Q: What chemical problem does this site on ribosome-binding factor A, from an Actinomycetes bacterium, pose for an antibody?

A: Its helices and loops are crowded with carboxylates, which are costly to take out of water without polar partners, yet they also present nonpolar surface. Every structure and outcome discussed here is computed rather than measured.

Q: Here is the target: MARQRNHGNPRQYPRTARINELLREILADELEHLDDDRLQLLTITSVSIDGDLRHAVVFFDSIRGEDGDPEILEAFGELRWRLQGAIGRQARMKHTPELSFEPDPAIRAGERIDSLLSELPIPADDDQS

And here is the starting antibody Fv: VH: EVQLQQSGAELVKPGASVKLSCTASGFTIKLRSMHWVKQRPEKGLEWIGRIFPPFGIIKYDPKFQDKATITADTSSNTAYLQLSSLTSEDTAVYYCAGIIRTKERYWGQGTTLTVSS VL: DIQMTQSPASLSASVGETVTITCRASGNIYGALAWYQQKQGKSPQLLVYNANNLKDGVPSRFSGSGSGTQYSLKINSLQPEDFGSYYCQHSVLGIWTFGGGTKLEIK

Predicted structure:
């Protein structure tokens, strides 16, 4: 009876969840101290490290949505070694994971649903107060 | 096909101003940083500055802050470089460059500017 | 403000030789460094990005290496088409800085 499983292996989920949150915090803090205008108003939403702890996907979102992705990915490409260095100094892992960067798929799926709903007629707002 | 097409050669007098253009095709500059680079033979490549149109953010190398004005017109997909108070030191080839991603960098063909009395 | 010091400024070599061009940054650039080749009368062309990644289509005789403040471009077994100018360039915080360039001439 596998009713408690959430479509995955629950043993791996709890173990990596703590590492994922640590990495997210380290990366978010490092980005806050960087003054890169390409990354303004960007949120690191989650990190997903592989079970062997060698690779991690860093998920992000920004108020620019898909239109901002090319510039953000360019900036992350330039900062990858710096961000990996921050992890190496602060996380004390046996191996520093190699990072890759992607727009958050769950947020982008939600934005697509919201966009479809916004195509429905909306009553005009005549309230001038 | 990505392409950056720059305006033609300019011959101008000292003290004048000039406005160079760079028109993109195959991508929109609305979503990209557009850079300007000066090249004189003895000085190599010198970064002038860049514009990031989504936030209207412009950065200059301090050497060019009082010389250059970078603008963009996203409706014509064109970036501009204006150079003021021209002197013989401004004689150079000027390139525009755009980045789609770290491994895909595109340069215009260059515009030769000659400042001569 | 990061300064890039590229050396040598010029280099003469024969076809088949191996050459190395270096760039030193005045501070850590964390591998945010590219190498360009420029033929006379042409715009710069990207060879290497992020210090050690070859752009697609660049011959494997080119290699980039380095970290921190010290970076190199190595060209094994020079071919006639490799002669021209080479520039390193860092890009961080939306700012570009070029090295002074290296003119590679046939001996």

With its heavy chain (HC) and light chain (LC) each numbered sequentially, what comes of LC Ala32 to Asn together with LC Asn52 to Val?

A: Predicted binding is improved, and the variant becomes the running best. LC Ala32 rests against target Glu78; Asn keeps that contact and adds a hydrogen bond to its backbone. LC Asn52 only grazes target Trp81, and Val has no steady contact. The new bond is a plausible cause, but neither edit is tested alone.

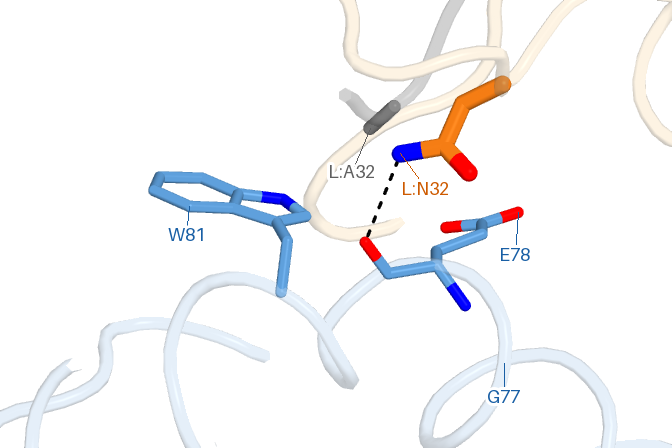
LC Ala32 to Asn, with the old side chain gray, the new one orange, and target Gly77, Glu78 and Trp81 blue. The close-ups each come from a single predicted structure, whose polar contacts are dashed; the discussion ignores those that don't recur across predictions.

Q: What about HC Ile99 to Arg?

A: It is predicted to be very harmful. Ile lies against target Glu74, whereas with Arg the antibody has no reliable placement. Despite the acids nearby, a long, charged side chain may not fit here.

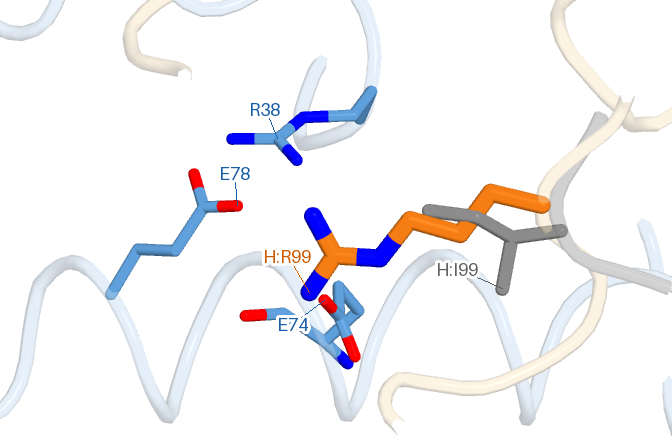
HC Ile99 to Arg, overlaid on the earlier pose, with target Arg38, Glu74 and Glu78.

Q: And HC Arg50 to Asn?

A: Predicted binding is greatly reduced. Arg forms a salt bridge with target Asp37, and the variant yields no trustworthy complex. Asn probably lacks the charge and reach to substitute.

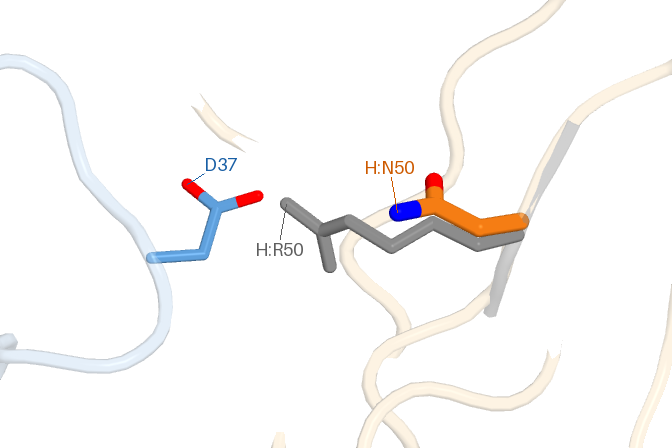
HC Arg50 to Asn, overlaid on the earlier pose, with target Asp37.

Q: How does HC Leu31 to Ile fare?

A: Predicted binding is essentially unchanged, so Leu stays. Both isomers touch target Arg64 and Asp67, although Ile lacks the backbone hydrogen bond to Arg64.

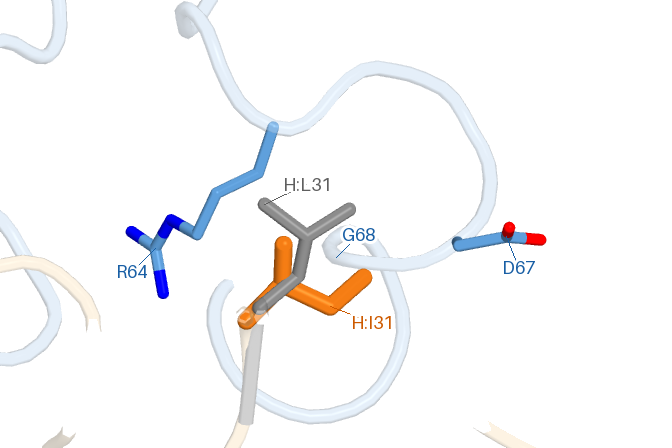
HC Leu31 to Ile, with target Arg64, Asp67 and Gly68.

Q: What does HC Ile57 to Ser do?

A: It is expected to help greatly, and joins the running best. Ile presses hydrocarbon against target Asp37, while Ser offers it a hydrogen bond, and HC Phe55 now touches Asp37 too. A small hydroxyl-bearing residue likely compensates the carboxylate better for the water it loses.

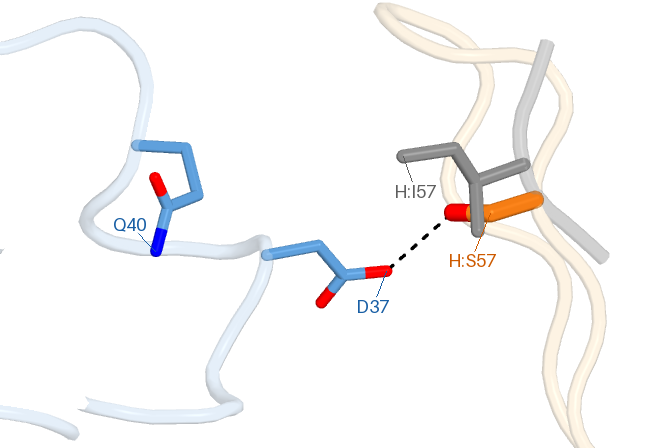
HC Ile57 to Ser, with target Asp37 and Gln40.

Q: On that background, what about HC Ile99 to Arg?

A: The predicted effect is again strongly negative. Ile now contacts target Pro70 as well as Glu74, and Arg leaves the docking uncertain. This suggests that nonpolar packing matters more here than opposite charge.

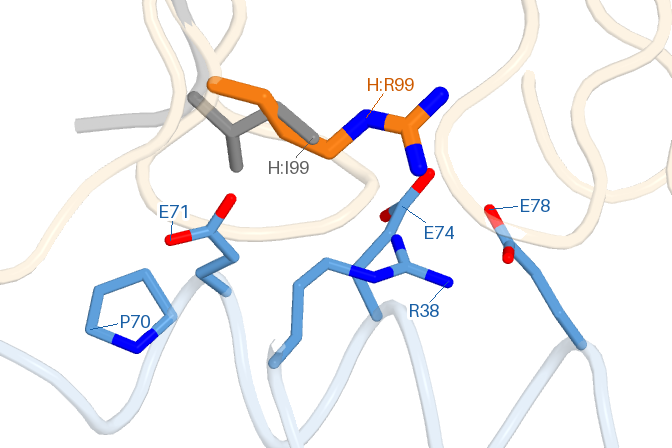
HC Ile99 to Arg, overlaid on the earlier pose, with target Pro70, Glu71 and Glu74.

Q: And HC Ser57 to Asn?

A: It is expected to hurt badly. Asn also hydrogen bonds to target Asp37, but presses against it as well, and HC Phe55 loses its contact there. Since both Ile and Asn trail Ser, small size seems to count alongside polarity.

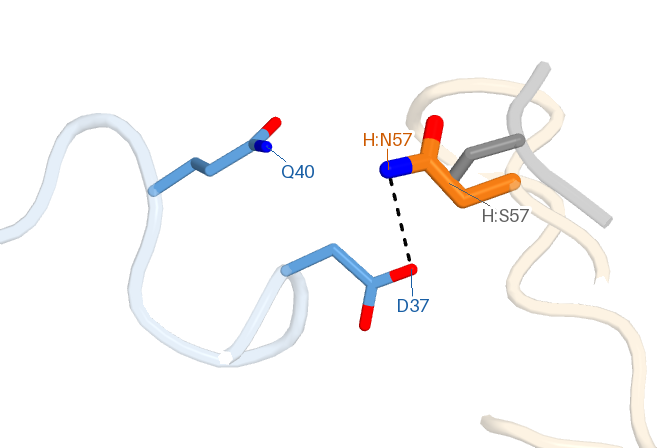
HC Ser57 to Asn, with target Asp37 and Gln40.

Q: What happens with HC Arg50 to Tyr plus LC Tyr30 to Trp?

A: Predicted binding is reduced. At HC 50, the salt bridge to target Asp37 becomes a hydrogen bond, while either ring at LC 30 meets target Trp81. HC Lys59 gains a salt bridge to target Asp35, and LC Leu93 reaches target Leu79. Losing the charge beside Asp37 may outweigh those gains, though the edits cannot be separated.

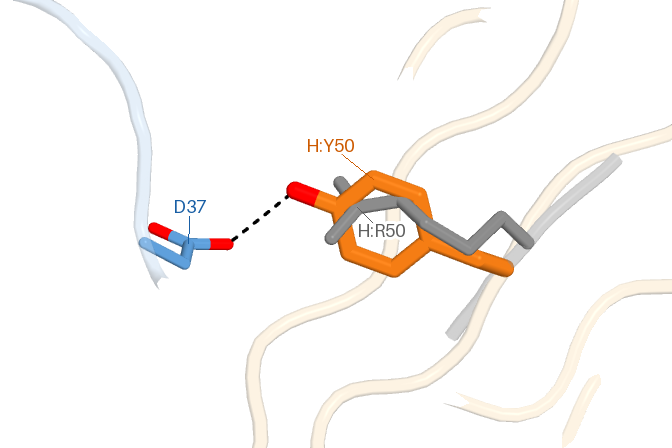
HC Arg50 to Tyr, with target Asp37.

Q: How about HC Phe52 to Gln with LC Asn32 to His?

A: The pair is predicted to be very harmful, and no dependable complex emerges. HC Phe52 spans target Asp37, Arg38, Arg64 and Glu71, and LC Asn32 bonds to the backbone of target Glu78. Removing the broad ring, disturbing that bond, or both could be responsible.

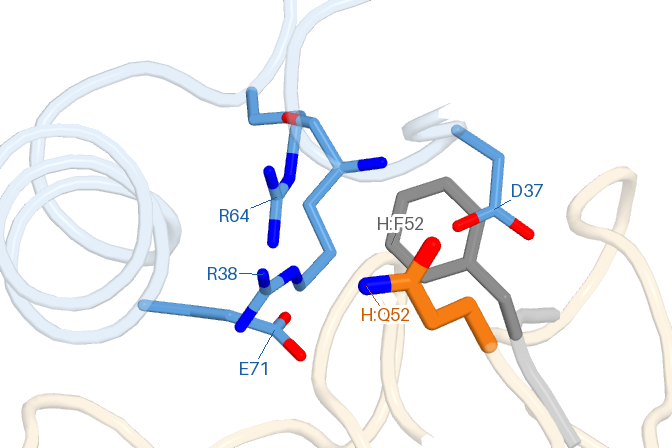
HC Phe52 to Gln, overlaid on the earlier pose, with target Asp37, Arg38, Arg64 and Glu71.

Q: And HC Ser33 to His with LC Tyr30 to Leu?

A: The predicted effect is strongly negative. Like Ser, His hydrogen bonds to target Glu71, and it adds a bond to Asp37 and contact with Arg38. LC Leu30 still meets target Trp81, and HC Lys59 pairs with target Asp35. However, HC Leu31, Phe52 and Phe55 lose contact with target Asp67, Arg38 and Asp37, respectively. His may crowd its neighbours, but losing the LC ring could also matter.

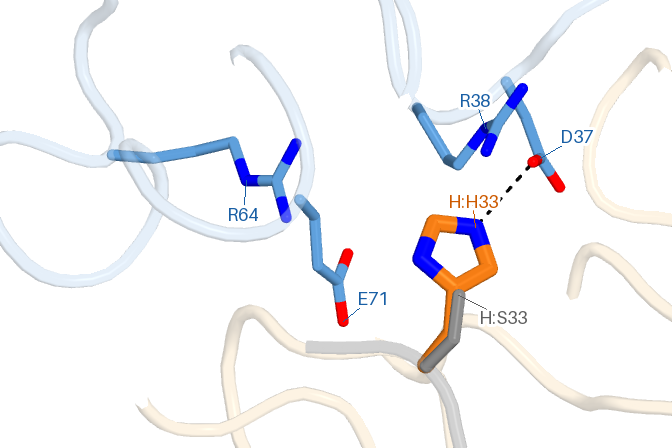
HC Ser33 to His, with target Asp37, Arg38, Arg64 and Glu71.

Q: What does LC Asn32 to Arg do?

A: Predicted binding is sharply reduced. Asn sits close enough to bond with the backbone of target Glu78, and with Arg no placement is convincing. Arg is probably too large for so close an approach to the helix.

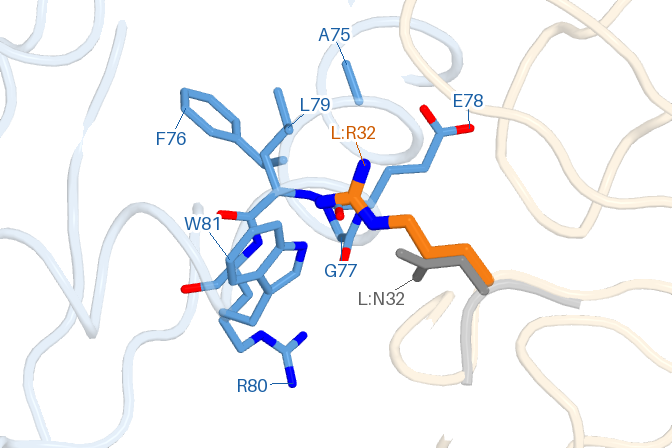
LC Asn32 to Arg, overlaid on the earlier pose, with target Gly77, Glu78 and Trp81.

Q: What about HC Arg32 to Tyr?

A: It is expected to hurt greatly. Arg holds target Asp67 through packing, a salt bridge and a hydrogen bond to its backbone. With Tyr the arrangement is uncertain, plausibly because a neutral ring cannot replace that charge pair.

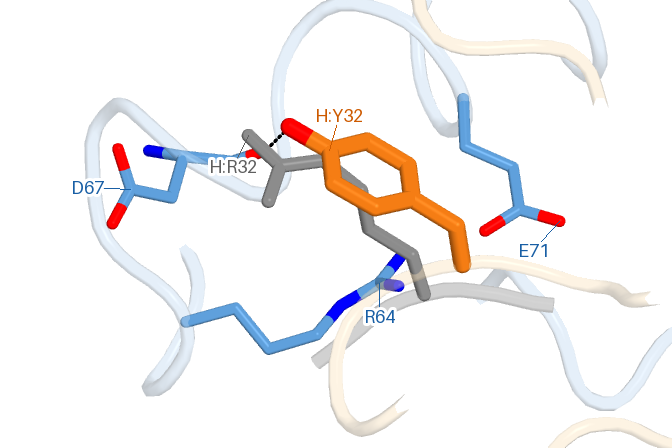
HC Arg32 to Tyr, overlaid on the earlier pose, with target Arg64, Asp67 and Glu71.

Q: How does HC Phe52 to Tyr fare?

A: It is predicted to be harmless but no gain, so Phe stays. The ring still covers target Asp37, Arg38 and Glu71, and Tyr hydrogen bonds to Arg64. HC Leu31 and Pro54 gain packing, but HC Leu31 loses its backbone bond, HC Arg32 loses its salt bridge, and HC Arg50 nears the like-charged target Arg38. These shifts may cancel.

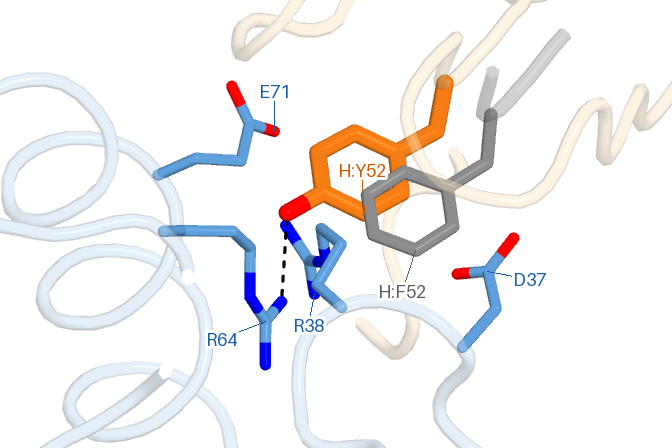
HC Phe52 to Tyr, with target Asp37, Arg38, Arg64 and Glu71.

Q: And HC Phe55 to Leu?

A: The predicted effect is positive, and Leu enters the running best. Both residues lie against target Asp37, Gln40 and Leu41, so the contacts do not explain the gain.

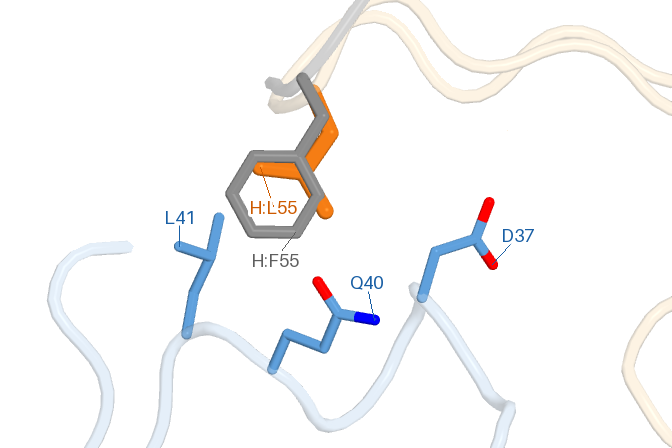
HC Phe55 to Leu, with target Asp37, Gln40 and Leu41.

Q: What comes of HC Arg101 to Pro?

A: Predicted binding is greatly reduced. Either residue only brushes target Pro70, leaving the cause unclear. Proline might distort the third HC binding loop, or the lost charge might matter near this acidic surface.

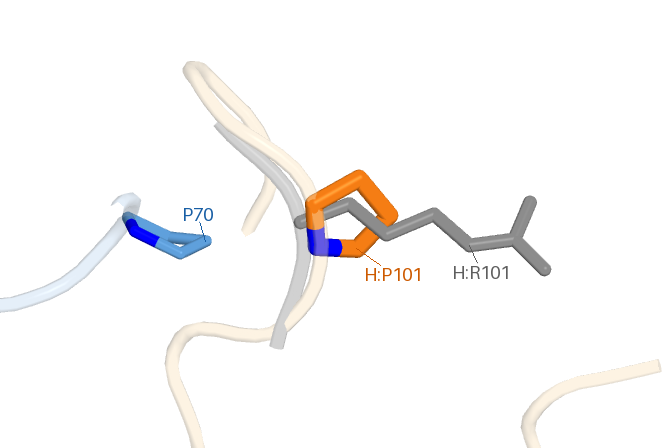
HC Arg101 to Pro, with target Pro70.

Q: Which design is best overall?

A: It carries LC Asn32, LC Val52, HC Ser57 and HC Leu55. Its predicted binding is much improved over the start, and its interface is modelled confidently: VH: EVQLQQSGAELVKPGASVKLSCTASGFTIKLRSMHWVKQRPEKGLEWIGRIFPPLGSIKYDPKFQDKATITADTSSNTAYLQLSSLTSEDTAVYYCAGIIRTKERYWGQGTTLTVSS VL: DIQMTQSPASLSASVGETVTITCRASGNIYGNLAWYQQKQGKSPQLLVYNAVNLKDGVPSRFSGSGSGTQYSLKINSLQPEDFGSYYCQHSVLGIWTFGGGTKLEIK

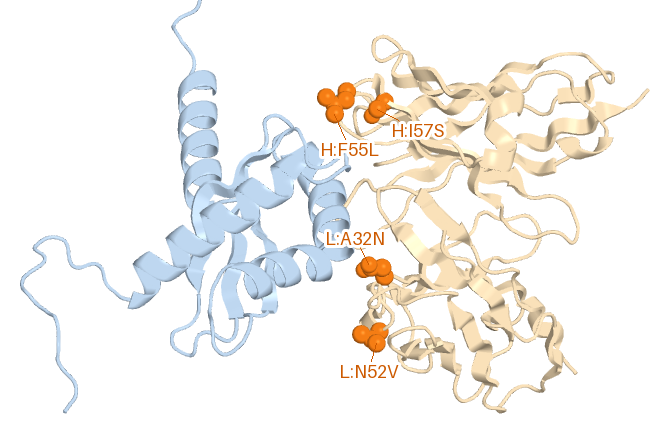
The final complex, with the target pale blue, the binder pale orange and side chains that differ from the start as orange spheres.

Q: What does this target want from a binder?

A: The predictions favor well-placed partners for its acids: Arg at HC 50 and a small Ser at HC 57 for target Asp37, and Arg at HC 32 for target Asp67. Less directly, paired edits support Ser at HC 33 for target Glu71 and Asn at LC 32 for the backbone of target Glu78.

For packing, they favor Phe or Tyr at HC 52, Leu at HC 55, Leu or Ile at HC 31 and Ile at HC 99, with LC Tyr30 retained against target Trp81. They argue against adding Arg at HC 99 or LC 32 just because acids are near, enlarging HC Ser57, giving up the salt bridges to target Asp37 and Asp67, or placing Pro at HC 101.